# Shaping a minibinder for a Prunus cystatin domain

The binder covers a stretch of β-strands and their neighboring loops on a cystatin domain-containing protein from Prunus, a surface that mixes aromatic, aliphatic and charged side chains. The binder itself has 85 residues and four helices.

Target sequence: MSSLKKCFPLTSLLILFVTAASATEPPVVHRPWVLLDPNDPNVINAAKFAVLEYNKNVTSSSNKLLFQKVNWCEYAYLAGDFYGLDIAAKNESLPSPPQNYIVGVWARFFRPMKLKGFRKATKGE

Starting binder: SIEAWLLEEDDEDDEDERIISSVLKQFVKYVLKHGVKQINKDKQDKLAERFYKEFEEAKENGASAARLQAIANKFLQDLIAVVNQ

All the structures and binding effects here come from computation, not experiment. Each design makes one mutation in the parent sequence, meaning the best binder so far, and is compared with that parent.

## 1. D45N in helix 3

If D45N goes into the binder, is the complex more or less stable? It is predicted to be about equally stable. Aspartate and asparagine both hydrogen-bond to target Y77, which suggests that this contact needs no negative charge. The parent sequence keeps D45.

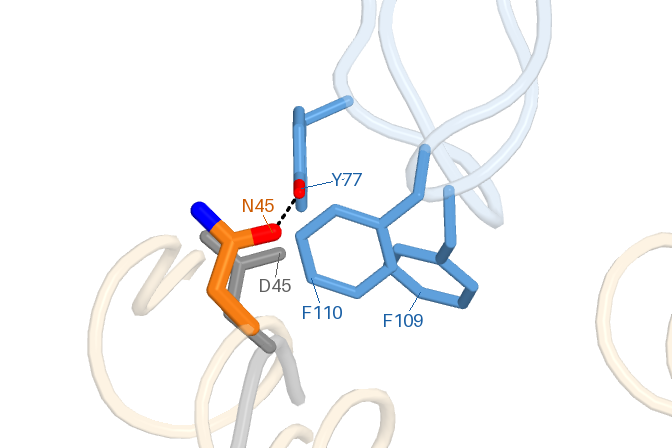
D45N beside target Y77, F109 and F110, with the old side chain gray, the new one orange and target residues blue. Throughout, dashed lines are the polar contacts of just the one model drawn; the discussion ignores those that don't recur across predictions.

## 2. A48W in helix 3

Does A48W improve binding, or is it a liability? It is a large predicted liability and is dropped. Alanine sits against target F109 and F110, whereas tryptophan meets target A79. The binder shifts, and its L6 loses target W106 while its L24 trades R108 and F109 for W106. The rigid indole may be too bulky for this spot.

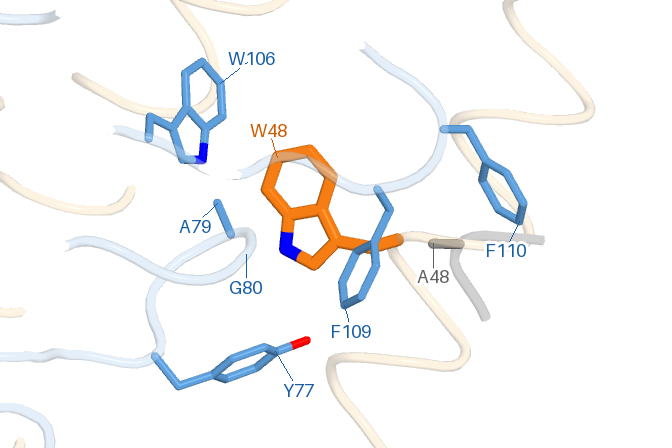
A48W with target A79, F109 and F110.

## 3. S1Y at the N-terminus

Which way does binding move with S1Y? Downward in the model, so S1 stays. Neither residue touches the target consistently. Binder W5 loses its contact with target R119, but the contacts do not show why.

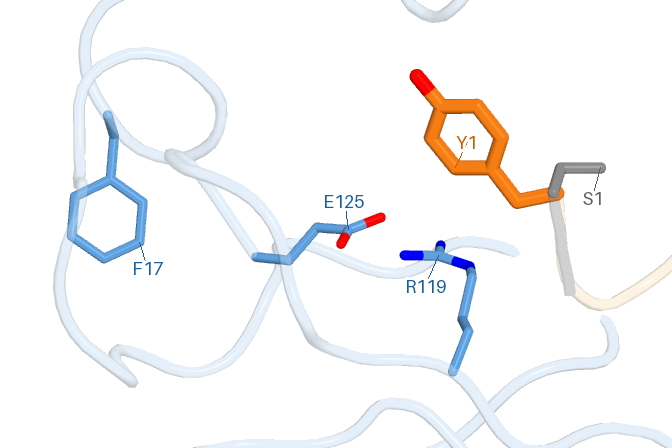
S1Y with target F17, R119 and E125.

## 4. L6S in helix 1

Would L6S make the complex more or less stable? Computed stability is about the same, and L6 stays. Leucine lies against target F82 and W106, while serine touches target K116 in a shifted pose. Binder L7 takes up F82 and binder L24 reaches W106, perhaps compensating for the missing leucine.

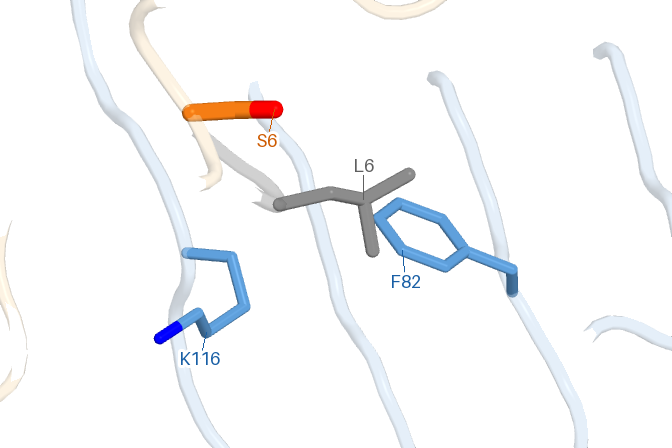
L6S with target F82 and K116, the old binder laid onto the new pose.

## 5. A48Q in helix 3

Is A48Q a help or a liability? It improves predicted binding and enters the parent sequence. Where alanine touches target F109 and F110, glutamine touches A79 and F109. As the binder resettles, its Q44 hydrogen-bonds to the backbone of target A79, its F27 reaches target L78, and its L6 reaches target W33, though some contacts with F109 and F110 lapse. A flexible, neutral side chain may allow a fit that tryptophan does not.

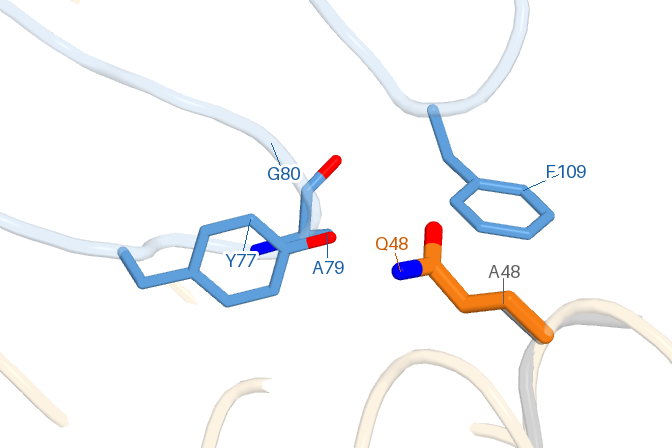
A48Q with target A79 and F109, the old binder laid onto the new pose.

## 6. L6I in helix 1

In which direction does L6I take binding? Sharply downward in the prediction, so it is discarded. Isoleucine keeps leucine's contacts with target W33, F82 and W106 but misses L78. That small difference hardly explains the drop, especially as serine is tolerated here in an earlier parent.

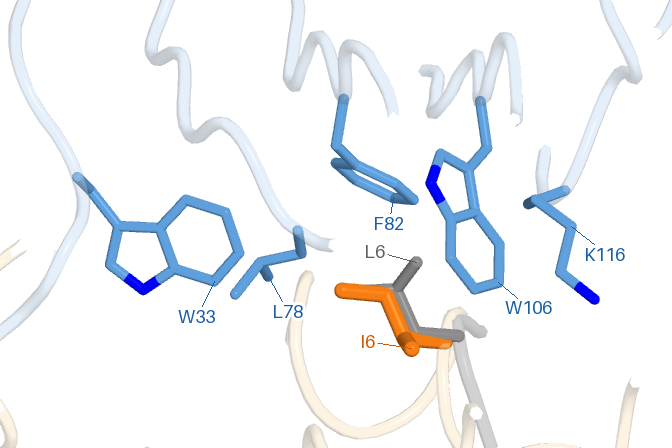
L6I among target W33, L78, F82 and W106.

## 7. D10K in the loop after helix 1

With D10K, is the complex more or less stable? It is expected to be far less stable, and D10 stays. Aspartate forms salt bridges with target K114 and K116. Lysine finds no lasting partner, and the binder shifts. Losing the attraction to this positive patch is the likely cause.

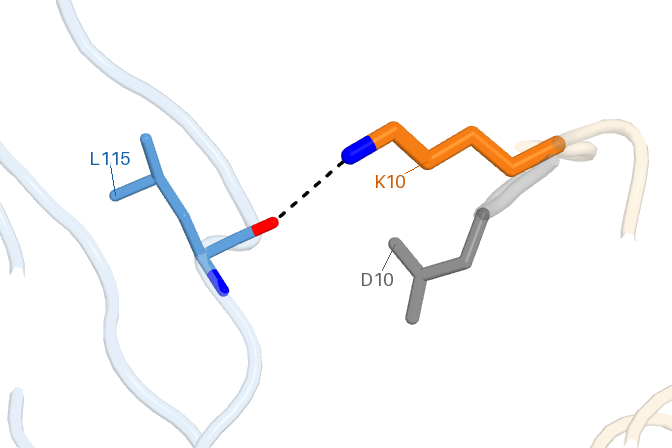
D10K near target L115, the old binder laid onto the new pose.

## 8. E8R in the same loop

Does E8R help or hinder binding? It is a major liability in the model and is not kept. Both side chains only graze target K116, so direct contacts explain little. Reversing a charge near that lysine may replace longer-range attraction with repulsion.

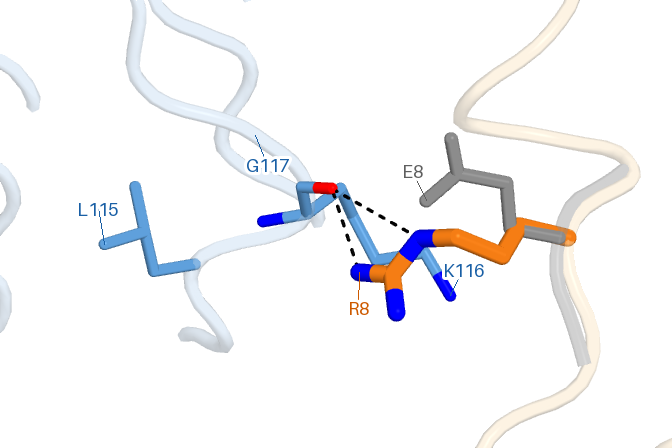
E8R near target K116, the old binder laid onto the new pose.

## 9. D10Q in the same loop

Which way does binding go with D10Q? Predicted binding falls steeply, and the variant cannot be placed reliably on the target. Neutral glutamine cannot reproduce the salt bridges to target K114 and K116. Together with D10K, this suggests that the negative charge itself matters. D10 remains.

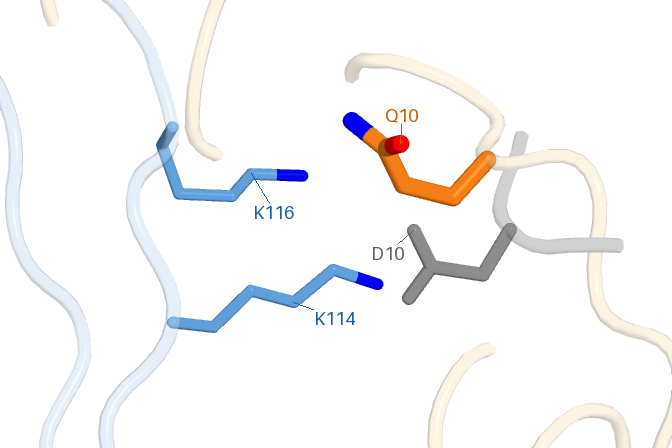
D10Q with target K114 and K116.

## 10. K37R between helices 2 and 3

Does K37R leave the complex more or less stable? More stable, by prediction, and it joins A48Q in the parent sequence. Lysine only brushes target V28 and H30, while arginine rests against target R31. Both arginines are positive, but their flat guanidinium groups can stack, which may offset the repulsion.

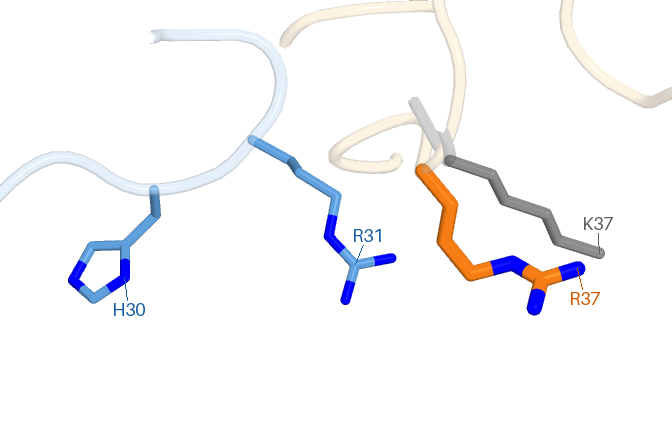
K37R with target H30 and R31.

## 11. E3Y in helix 1

Is E3Y an improvement or a liability? It is a severe predicted liability and is set aside. Glutamate lies against target W33 and hydrogen-bonds to it, but the tyrosine variant has no dependable pose. Those contacts also vanish with L6S at no net cost, so tyrosine's bulk or the lost charge may matter more.

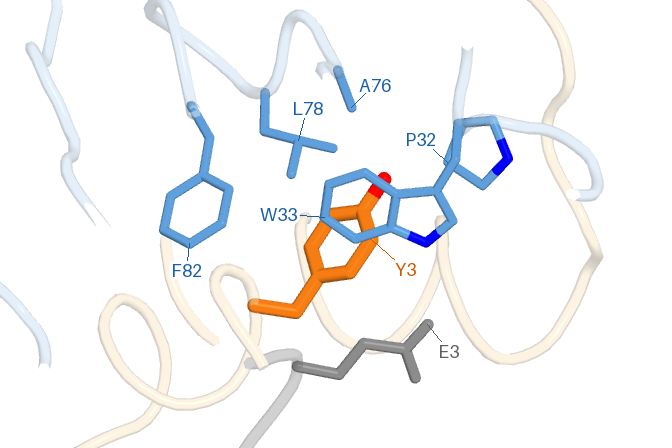
E3Y with target P32, W33 and F82, the variant laid onto the earlier design's pose.

## 12. F27V in helix 2

What direction does binding take with F27V? Strongly downward in the model, so F27 stays. Phenylalanine covers target L78 and A79, while the valine variant's placement is uncertain. Valine is probably too short to fill the space, and β-branched residues are also less suited to helices.

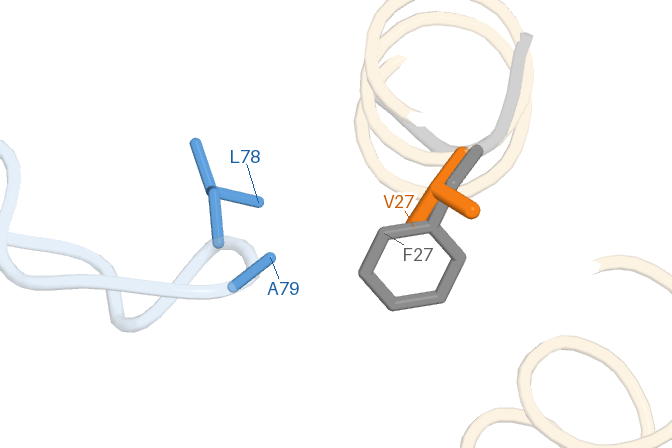
F27V with target L78 and A79, the variant laid onto the earlier design's pose.

## 13. Q48D in helix 3

If Q48D goes in, does the complex gain or lose stability? It is predicted to lose a great deal, and Q48 is retained. Glutamine rests on target A79 and F109, but aspartate only skims F109 and F110. The pose changes, and binder L6 loses target L78 and W106, although salt bridges form elsewhere. A short, charged group seems poorly suited to this nonpolar patch.

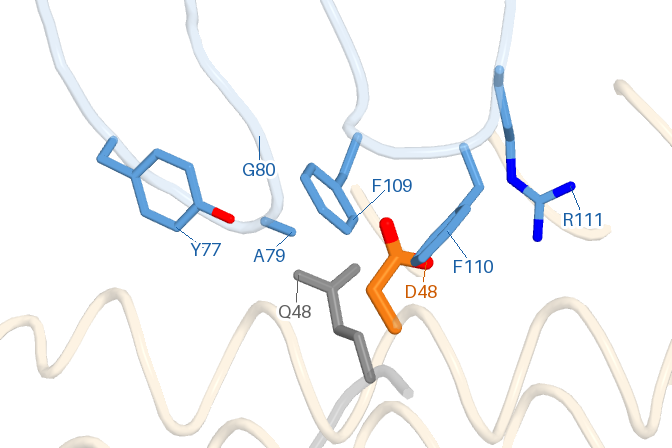
Q48D with target A79, F109 and F110.

## 14. F27I in helix 2

Does F27I benefit binding or harm it? Computed binding suffers greatly, and the parent sequence is unchanged. Isoleucine keeps target L78 but loses A79, and the binder shifts, taking its L6 off target W106. As with valine, a smaller, branched side chain appears unable to replace the ring.

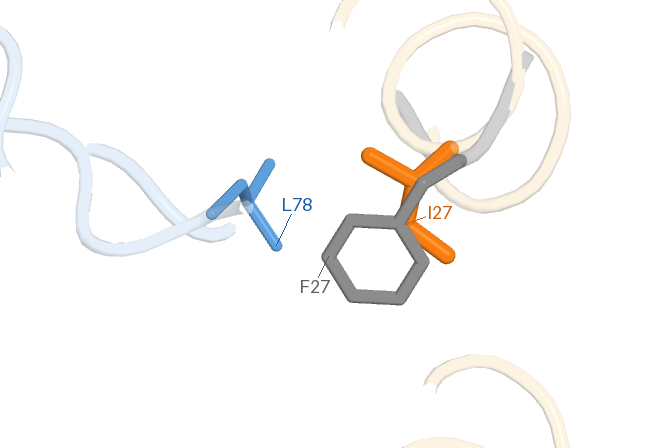
F27I with target L78, the old binder laid onto the new pose.

## 15. L24A in helix 2

For L24A, does binding move up or down? Far down, by prediction, so L24 stays. Leucine touches target R108, while alanine touches W106, R108 and F109, and salt bridges appear elsewhere. However, binder F27 loses target L78, and binder V31 and L32 lose target P32. Leucine's bulk may hold helix 2 at an angle that seats those residues.

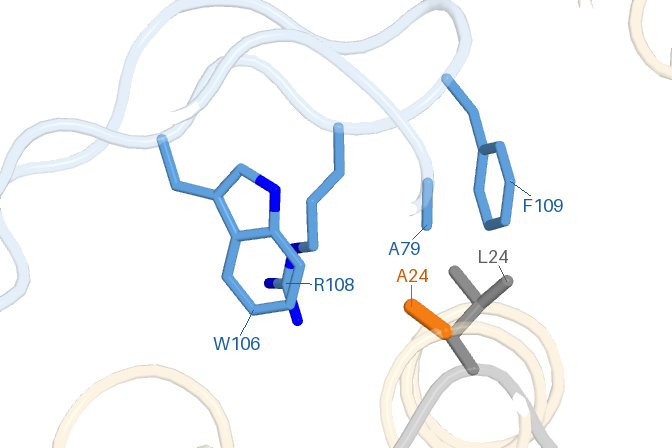
L24A with target W106, R108 and F109.

## 16. I2W in helix 1

Would the complex be more or less stable with I2W? It is modelled as more stable, and the mutation joins the parent sequence. Isoleucine touches target E74 and F82. Tryptophan keeps both, extends to target W33, W72, G84 and I102, and hydrogen-bonds to E74. Binder E3 and L6 give up W33. The indole probably suits this site because it offers both a broad nonpolar face and an NH donor.

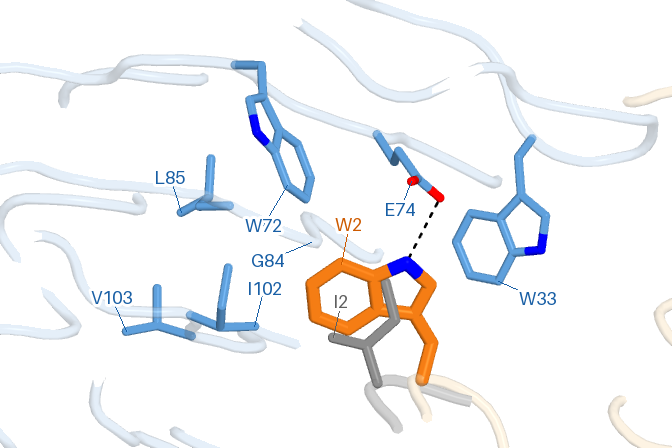
I2W among target W33, W72, E74, G84 and I102.

## 17. L6I alongside W2

With W2 present, does L6I improve binding, or is it a liability? Neither: it is predicted to be neutral, and L6 stays. Isoleucine again holds target F82 and W106 and misses L78. Binder V28 picks up L78 as binder F27 loses it. The contrast with design 6 suggests that this position depends on its surroundings, perhaps because W2 now helps anchor the helix.

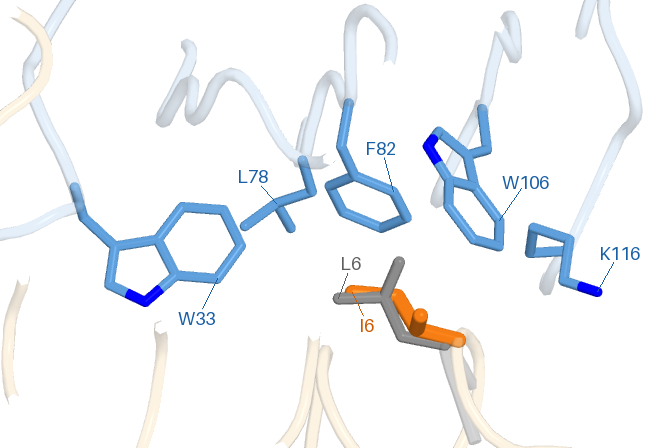
L6I with target L78, F82 and W106.

## What the target wants

The best design combines I2W+K37R+A48Q. Its predicted binding is far better than the starting binder's, and its interface is modelled with confidence.

Final binder: SWEAWLLEEDDEDDEDERIISSVLKQFVKYVLKHGVRQINKDKQDKLQERFYKEFEEAKENGASAARLQAIANKFLQDLIAVVNQ

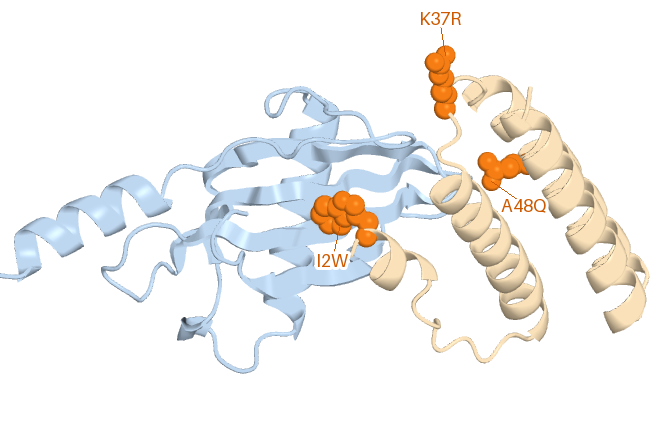
The final complex, with the target pale blue, the binder pale orange and side chains that differ from the start as orange spheres.

On helix 1, the predictions favor tryptophan at position 2, spread over the strands and hydrogen-bonded to target E74. Binder W5, never varied, covers target I102, V103 and G104. Leucine is the safer choice at position 6, where tolerance depends on context. The following loop does best with acidic E8 and D10 near the target's lysines, K114 and K116.

On helix 2, they favor leucine at position 24 against target R108 and phenylalanine at 27 over target L78 and A79. Arginine is preferred at 37, beside target R31. Helix 3 suits a hydrogen-bonding residue at 45, either aspartate or asparagine, for target Y77, and glutamine at 48 for target A79 and F109.

The predictions disfavor removing or reversing the charge at binder position 10, reversing it at 8, shrinking 24 or 27, placing tryptophan or aspartate at 48, and introducing tyrosine at 1 or 3.